# A minibinder against a PaaI family thioesterase

The binder covered a patch of β-strands and a connecting loop on a PaaI family thioesterase from Alphaproteobacteria. The strands mixed hydrophobic side chains with serines and lysines, and the loop carried a glycine, an arginine and a serine.

Target: MTTLTLPDGFKPHFRKSNLTDPWEPIYSSVLEDRVQIGLYLDEPHCNARGFVHGGLISALSDNAMGLSCVQVLRSGGTQVKGLLTISLQTNFVSAAAKGAWLMVDTDYTKCGRSICYARSTVFADGEVVANSMASFKLISSPVPA

Starting binder: SEVEVSSDTEFVPVGPMTEKGKPYEILLDSKDNSYLRDVETGEIYKVADDEYPFDLKLVKVKR

Modelled complex:
């Protein structure tokens, strides 16, 4: 069995979902201003030709961008009840094959009281394979005085 | 209905989005209120700051 080394700061992802359960193991790195998500590409993540499925990229990007917005909001003291994805756009740049380290990095967020916006880039072994943007409705309660 | 927003309010563009098939530009003000500018008409809407979990409530801005 090949021992896979995770990049610094990556741990088993702290969120689970019924959609992504078949894609485990999934890893994340929680930073001050964002959450990066990564995994090693294997057969469950790929289409019949052995390349990562575009739908998986979109779903992980949505999760990473939403969690990054939450990270920023909570660091600023906002009590976040949830985010609703309003729009999600992913541009696919190149393919990635089984064995690569797939990682979503959210490098831009802007959060208002009602709308959050984010952009992310997806890398496979450090090469760009996609980029995404999303907007979210912020569902929050006012912070008690 | 409409909401009055001071003509002194500075809108800071944030990025594009699509909502219900229409293209918008997301704007913020200095108090972090969220707005959408309709790209096709230029009309600005304030996004309601509520807990409704399904879609956006937009109110036309009057300056």
């Amino acid at each position: 069995m090949t021992t896979l080394t995770l990049p610094d700061g990556f741990k088993p992802h702290f969120r689970k979902s019924n959609l992504t359960d078949p894609w485990e193991p999934i890893y994340s790195s929680v930073l001050e201003d964002r959450v990066q998500i990564g995994l090693y590409l294997d057969e469950p993540h790929c289409n019949a030709r052995g390349f990562v499925h575009g739908g998986l990229i979109s779903a992980l990007s949505d999760n990473a961008m939403g969690l990054s917005c939450v990270q920023v909001l909570r660091s600023g003291g906002t009590q976040v009840k949830g985010l609703l994805t309003i729009s999600l756009q992913t541009n696919f740049v190149s393919a990635a094959a089984k064995g690569a380290w797939l990682m979503v990095d959210t490098d831009y967020t802007k959060c208002g009281r009602s709308i959050c916006y984010a952009r992310s880039t997806v890398f496979a072994d450090g090469e760009v394979v996609a980029n995404s943007m999303a907007s979210f409705k912020l569902i929050s309660s006012p912070v008690p005085a | 209905s409409e909401v009055e927003v001071s003509s002194d309010t500075e809108f800071v563009p944030v990025g594009p989005m699509t909502e219900k098939g229409k293209p918008y530009e997301i704007l913020l003000d200095s108090k972090d209120n969220s707005y959408l500018r309709d790209v096709e008409t230029g009309e600005i809407y304030k996004v309601a700051d509520d807990e409704y979990p399904f879609d956006l409530k937009l109110v036309k801005v009057k300056r």

All structures and outcomes here were computed, and none was measured at the bench.

The 63-residue binder laid its first two strands across target Ile86, Ile115 and Tyr117, met the target loop at Gly112–Ser114 with its third, and reached target Lys137 with a long loop. Each candidate added two mutations to the current lead, the best design at that point. Residues numbered above 63 belong to the target, and the others named here belong to the binder.

## Candidate 1

Leu28→Phe replaced a second-strand leucine resting on target Gly112, and Asp55→Tyr a loop residue whose backbone hydrogen-bonded to Lys137. The pair rendered the modelled binder stickier, and both were kept. Phe28 spread across Lys110, Cys111, Gly112 and Ile115, while Tyr55 retained the backbone bond. Broader packing was the likely benefit, though neither mutation was tried alone.

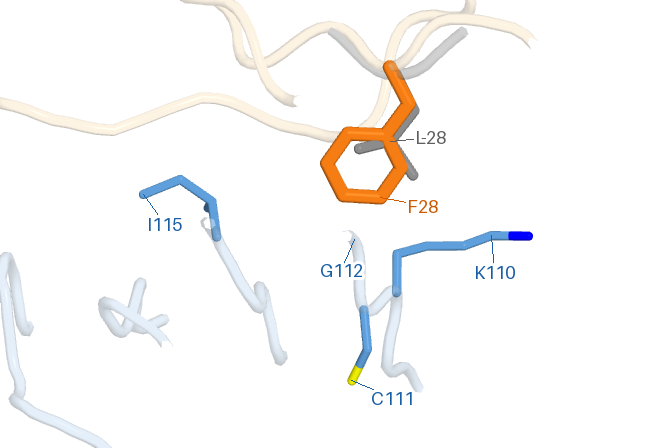
Leu28→Phe, with the old side chain gray, the new one orange, and target Lys110, Cys111, Gly112 and Ile115 blue. These views use one predicted model apiece and draw its polar contacts as dashes; the text goes by what most predictions agree on, which may be fewer bonds.

## Candidate 2

Val14→Ile and Ile26→Thr altered the first two strands. Val14 lay against target Lys110 and Tyr117, its backbone bonded to Tyr108; Ile26 covered Ile115 and Tyr117. Relative to the current lead, this made a far poorer predicted binder. Ile14 lost the Tyr108 bond and Thr26 only grazed Ile115, probably too small and polar for that hydrophobic patch.

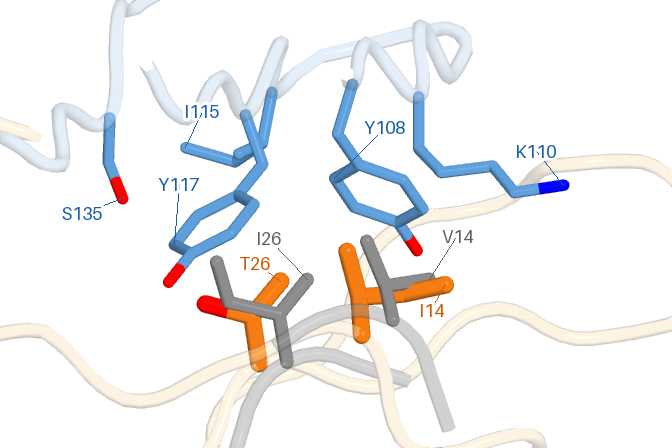
Val14→Ile and Ile26→Thr with target Tyr108, Lys110, Ile115 and Tyr117.

## Candidate 3

Val14→Met changed the same valine, and Pro53→Ala a loop proline that brushed target Leu84 and Ile139. The substitutions sharply reduced predicted affinity. Ala53 gained a backbone bond to Lys137, but Met14 lost the one to Tyr108, and binder Pro16 and Ile26 lost packing, suggesting that the strands sat less snugly.

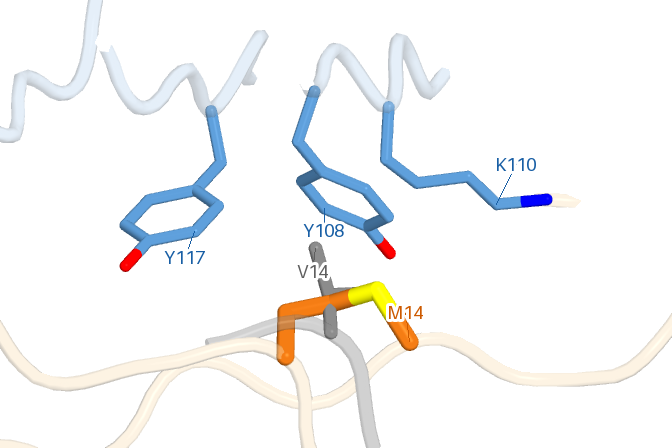
Val14→Met with target Tyr108, Lys110 and Tyr117.

## Candidate 4

Glu19→Tyr replaced a first-strand residue that hardly reached target Ile86, and Tyr52→Glu a loop residue bonded through its backbone to Lys137. Applied to the current lead, they favored binding in the model and were carried forward. Tyr19 settled against Ile86, and Glu52 kept the backbone bond. Either a ring over the isoleucine or an acid near the lysine could have helped.

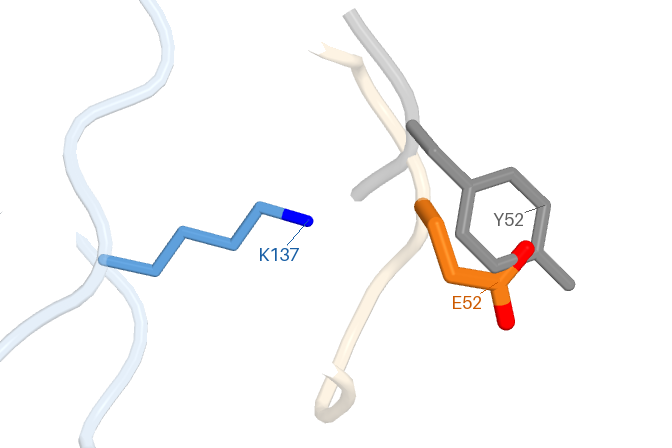
Tyr52→Glu beside target Lys137.

## Candidate 5

Val14→Trp enlarged the valine on target Lys110 and Tyr117. Ser34→Gln lengthened a third-strand serine that hydrogen-bonded to the backbone of Ser114 and Ile115. With both made, the binder was expected to bind far worse. Trp14 left Tyr117 for Cys111 and Gly112, Gln34 added loop contacts, and binder Phe28 lost Lys110 and Cys111. The larger side chains seemed to crowd it out.

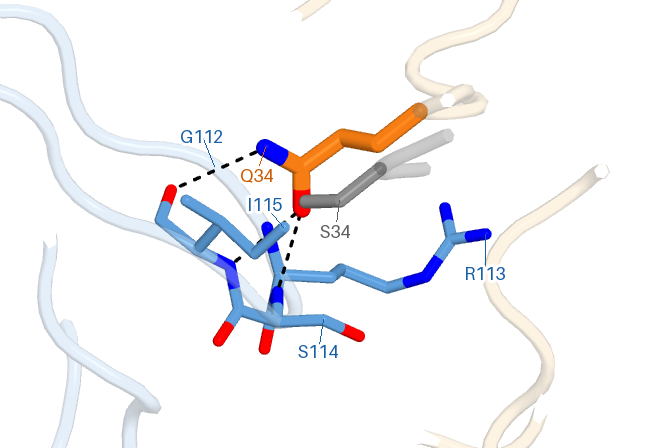
Ser34→Gln with target Gly112, Arg113, Ser114 and Ile115.

## Candidate 6

Phe28→Thr removed the ring lying on target Lys110, Cys111 and Gly112, and Ser34→Phe removed the hydroxyl bonded to the target backbone. What this did to computed binding was weaken it greatly. Phe34 took over the vacated surface, while Thr28 scarcely reached Lys110. The relocated ring apparently could not make up for the serine's hydrogen bonds and other lost strand contacts.

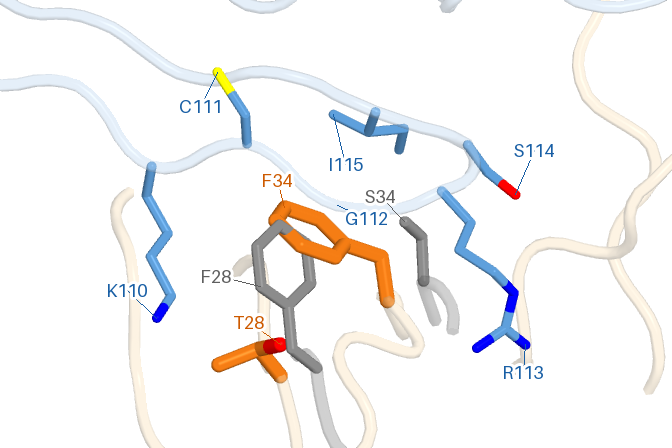
Ser34→Phe and Phe28→Thr along target Lys110 through Ile115.

## Candidate 7

Glu52→Gln and Tyr55→Asn changed two loop residues whose backbones bonded to target Lys137. The modelled binder came out about as sticky as before, and the current lead stood. Gln52 only grazed Lys137 and Asn55 had no lasting contact, so those bonds appeared dispensable.

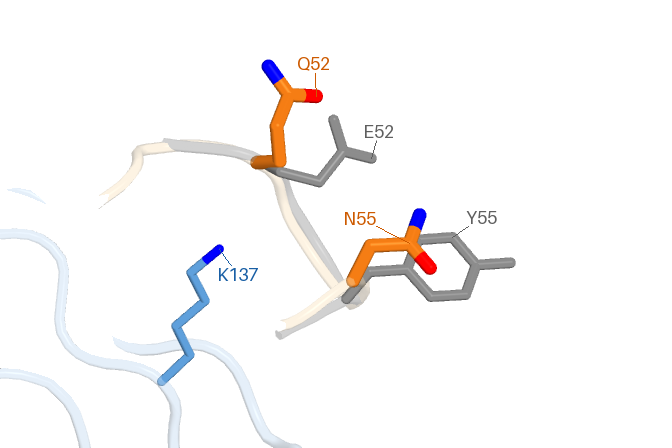
Glu52→Gln and Tyr55→Asn near target Lys137.

## Candidate 8

Glu52→Tyr restored the original residue beside target Lys137, and Pro53→Lys replaced the proline skimming Leu84. The result was a predicted binder roughly equivalent to the current lead, and it was not adopted. Tyr52 drifted off the target while the backbone of Lys53 picked up Lys137, plausibly an even trade.

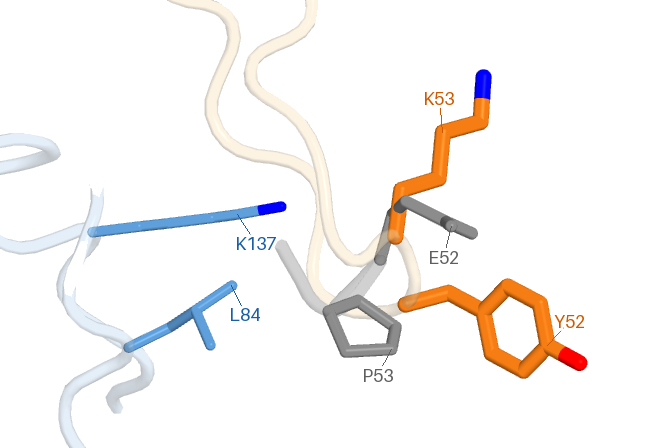
Pro53→Lys and Glu52→Tyr with target Leu84 and Lys137.

## Candidate 9

Glu52→Val changed that Lys137 partner again, and Leu56→Glu put a charge where a loop leucine nestled against target Ile86, Ile115 and Lys137. The substitutions reduced predicted affinity. Neither new residue held a steady contact, and binder Asp50 lost its salt bridge to Lys137. A carboxylate probably suited the two isoleucines poorly.

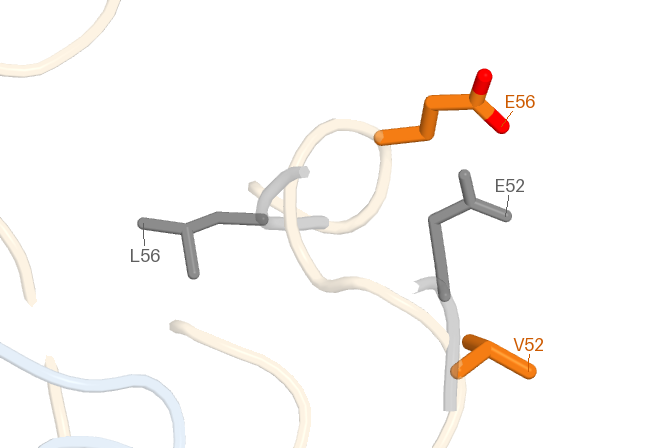
Leu56→Glu and Glu52→Val, with the old binder superimposed on the new pose.

## Candidate 10

Val14→Ile returned at the site by target Tyr108, Lys110 and Tyr117, now with Tyr55→Trp at a backbone contact to Lys137. Applied to the current lead, the pair was about neutral for computed binding and was not kept. Both positions retained their contacts. Isoleucine could therefore be tolerated, which pointed to Ile26→Thr as the likelier problem in candidate 2.

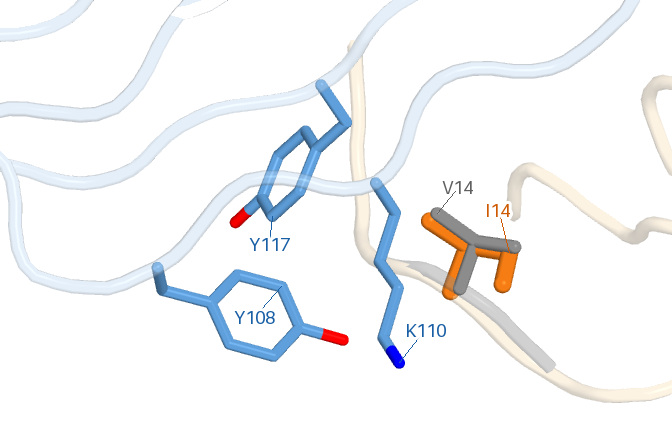
Val14→Ile with target Tyr108, Lys110 and Tyr117.

## Candidate 11

Val14→Leu altered the valine on target Lys110 and Tyr117, and Ser34→Asn the serine bonded to Ser114 and Ile115. With these made, the binder was predicted to bind much worse. Asn34 added a bond to the Arg113 backbone, but Leu14 lost Tyr108, and binder Ile26 and Phe28 lost packing. Even modest extra bulk may have displaced the neighbors.

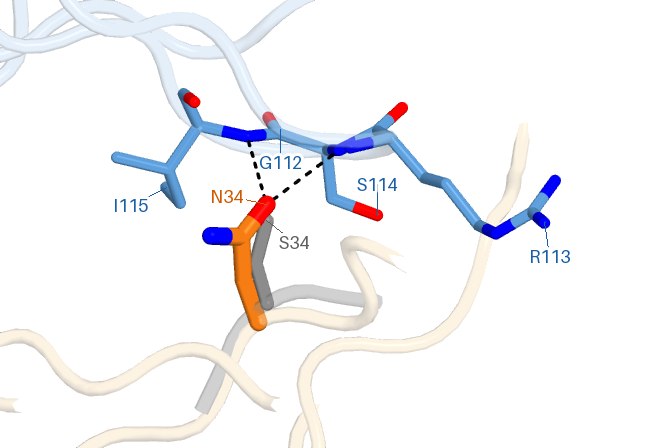
Ser34→Asn with target Gly112, Arg113, Ser114 and Ile115.

## Candidate 12

Tyr19→Pro replaced the ring on target Ile86, and Phe54→Leu a loop residue lightly touching Leu84 and Ile86. Their effect on modelled binding was to weaken it severely. Both new residues made only glancing contact, and backbone bonds to Tyr108 and Lys137 disappeared. Proline, with its constrained backbone and missing amide hydrogen, may have distorted the first strand.

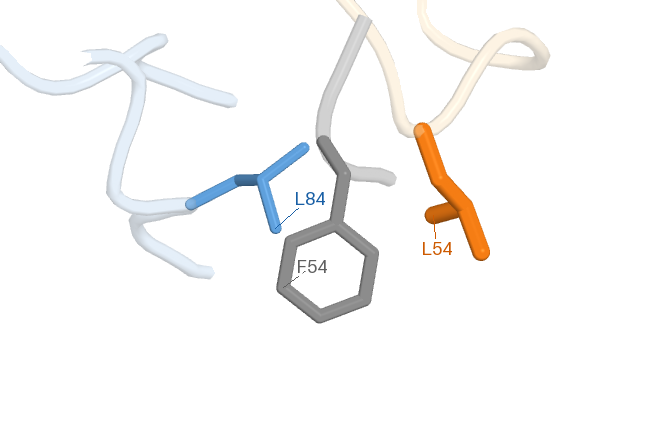
Phe54→Leu near target Leu84, with the old binder superimposed on the new pose.

## Candidate 13

Phe28→Ala cut back the ring on target Lys110, Cys111 and Gly112, alongside Glu52→Tyr next to Lys137. This rendered the modelled binder less sticky. Ala28 made no stable contact, whereas Tyr52 kept the backbone bond. Since Tyr52 had been tolerated in candidate 8, the missing ring was the likelier cause.

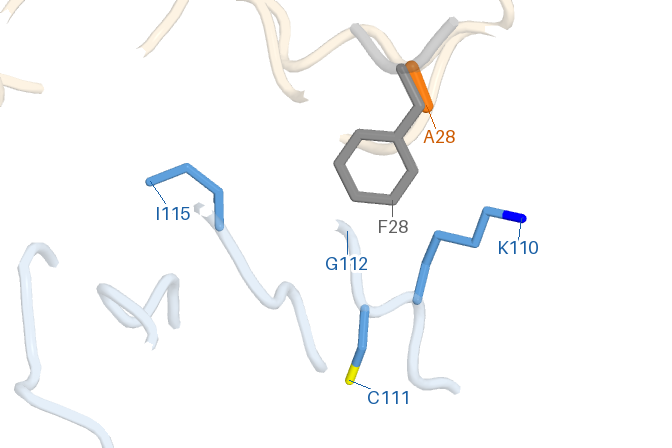
Phe28→Ala with target Lys110, Cys111, Gly112 and Ile115.

## Candidate 14

Ser34→His replaced the serine tucked against target Ser114 and Ile115, and Ala48→His a loop alanine just reaching Ser114. Compared with the current lead, this was a much poorer predicted binder. His34 bonded to the target backbone and His48 stayed peripheral, but binder Tyr19 lost Ile86, Ile26 lost Ile115, and Val14 lost its Tyr108 bond. Again, bulk at position 34 seemed to cost contacts elsewhere.

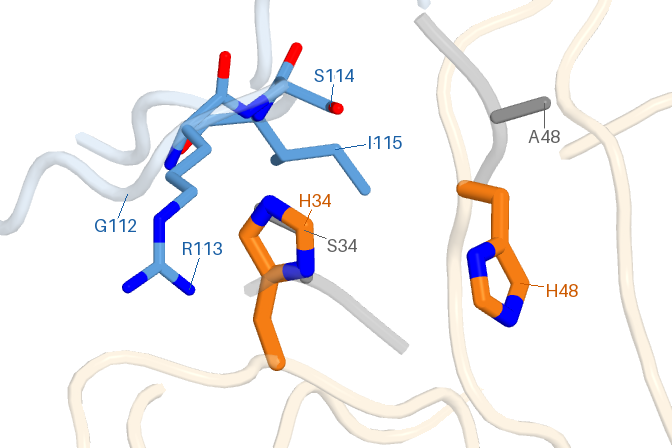
Ser34→His and Ala48→His with target Gly112 through Ile115.

## Candidate 15

Asp32→Glu changed a third-strand residue paired backbone to backbone with target Arg113, and Leu56→Trp the leucine on Ile86, Ile115 and Lys137. The substitutions were roughly neutral for predicted affinity and were not retained. Glu32 preserved the pairing, and Trp56 still covered Ile86 and Lys137, suggesting room there for a larger hydrophobic residue.

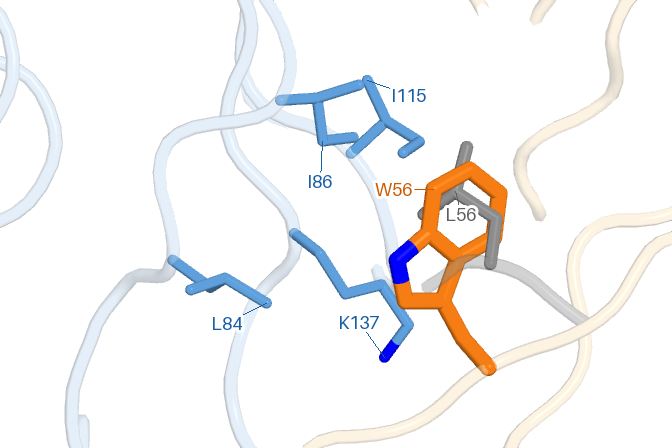
Leu56→Trp with target Leu84, Ile86, Ile115 and Lys137.

## Candidate 16

Met17→Asn replaced a first-strand methionine lying on target Ile86 and Ser135, together with Tyr55→Trp beside Lys137. Applied to the current lead, they disfavored computed binding. Asn17 hydrogen-bonded to Ser135 but gave up Ile86, and Trp55 kept its backbone bond. With Trp55 tolerated earlier, the lost hydrophobic contact was the more probable reason.

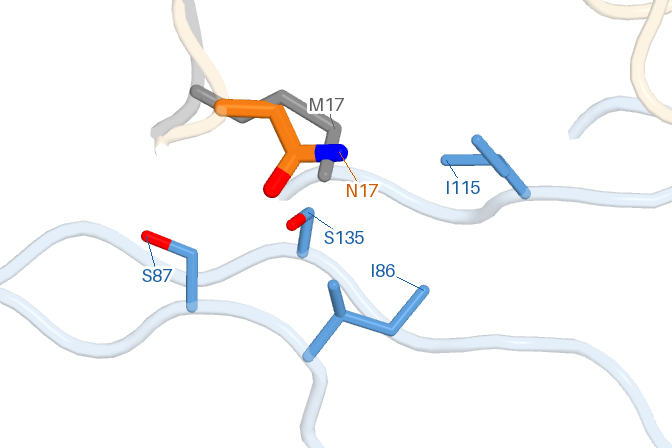
Met17→Asn with target Ile86, Ser87, Ile115 and Ser135.

## Candidate 17

Asp50→Thr changed a loop residue salt-bridged to target Lys137, and Phe54→Tyr the ring that skimmed Leu84 and Ile86. With both made, the binder was expected to bind better, and it became the current lead. Thr50 hydrogen-bonded to Lys137 through both backbone and side chain, and Tyr54 settled onto Leu84. These gains apparently outweighed the loss of Ile86 packing by binder Tyr19 and Leu56.

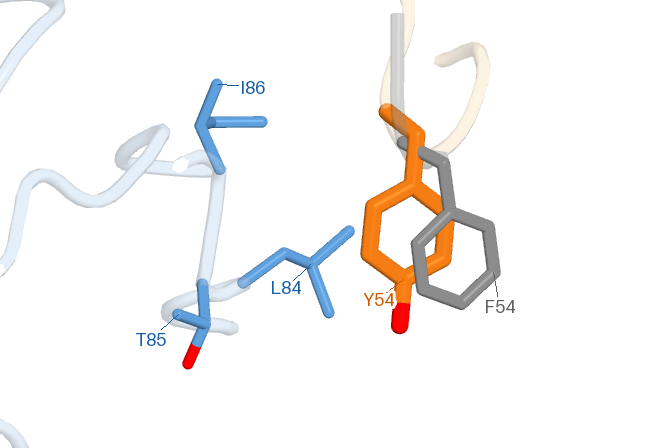
Phe54→Tyr with target Leu84, Thr85 and Ile86.

## Candidate 18

Met17→Glu replaced the methionine on target Ile86 and Ser135, and Phe28→Leu reverted the ring on Lys110, Cys111 and Gly112. What they did to predicted binding was weaken it. Glu17 bonded to Ser87 and Ser135 but left Ile86, and Leu28 missed Cys111. The new hydrogen bonds seemingly did not repay the lost packing.

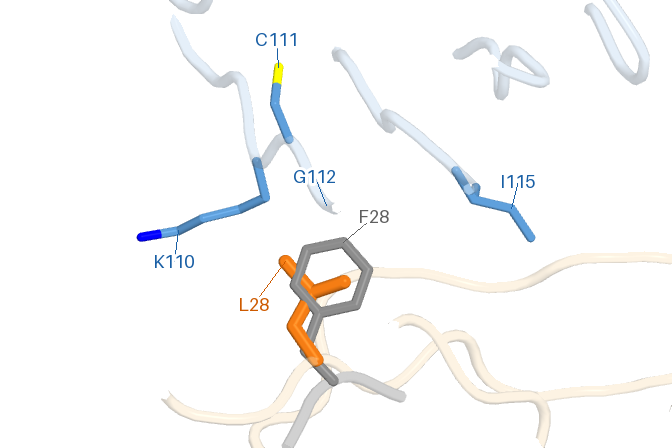
Phe28→Leu with target Lys110, Cys111, Gly112 and Ile115.

## Candidate 19

Pro16→Asp and Ile26→Thr changed two strand residues resting on target Tyr117, the latter also on Ile115. They rendered the modelled binder far less sticky. Asp16 only brushed Tyr117 and Ser135, and Thr26 held Ile115 alone. Stripping the nonpolar cover from Tyr117 was the likely cost.

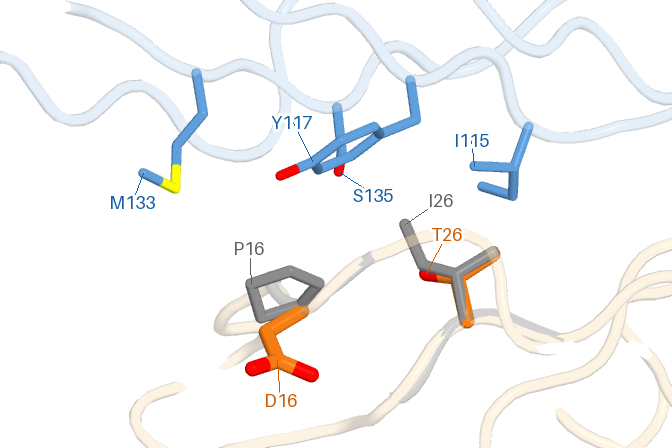
Ile26→Thr and Pro16→Asp with target Ile115, Tyr117, Met133 and Ser135.

## The final design and what the target wants

Candidate 17 was the best overall and was predicted to bind far better than the starting design. It carried Glu19→Tyr, Leu28→Phe, Asp50→Thr, Tyr52→Glu, Phe54→Tyr and Asp55→Tyr.

Final binder: SEVEVSSDTEFVPVGPMTYKGKPYEILFDSKDNSYLRDVETGEIYKVADTEEPYYLKLVKVKR

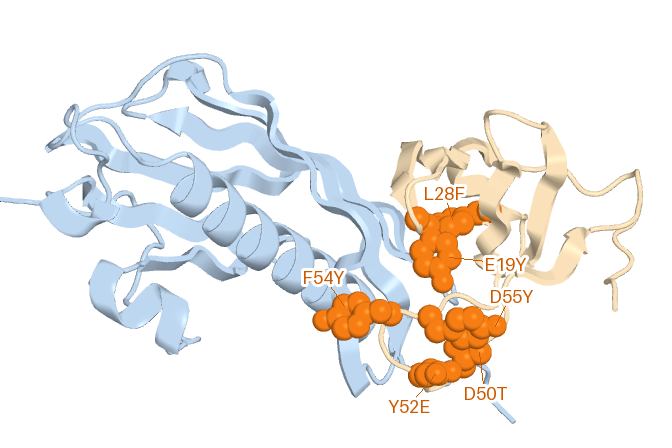
The final complex, with the target pale blue, the binder pale orange, and side chains that differ from the start as orange spheres.

Because mutations came in pairs, individual roles remained inferences. The predictions favored nonpolar cover over the target's strands: valine or isoleucine at binder position 14 against Lys110 and Tyr117, Pro16 and Ile26 around Tyr117 and Ile115, Met17 on Ile86, and leucine or tryptophan at 56. Around the target's loop, they favored phenylalanine at 28 across Lys110–Gly112 and a small serine at 34 bonding to the backbone. In the binder's long loop, they preferred Thr50 on Lys137 together with Tyr54 on Leu84, while positions 52 and 55, which made contact through their backbones, accepted varied side chains.

The predictions argued against polar replacements at 16, 17, 26 and 56, smaller residues at 28, proline at 19, and methionine, leucine or tryptophan at 14. Every candidate with a larger residue at 34 fared far worse, even when that residue gained contacts, so on this surface a new contact seemed worth little if it unseated the packing around it.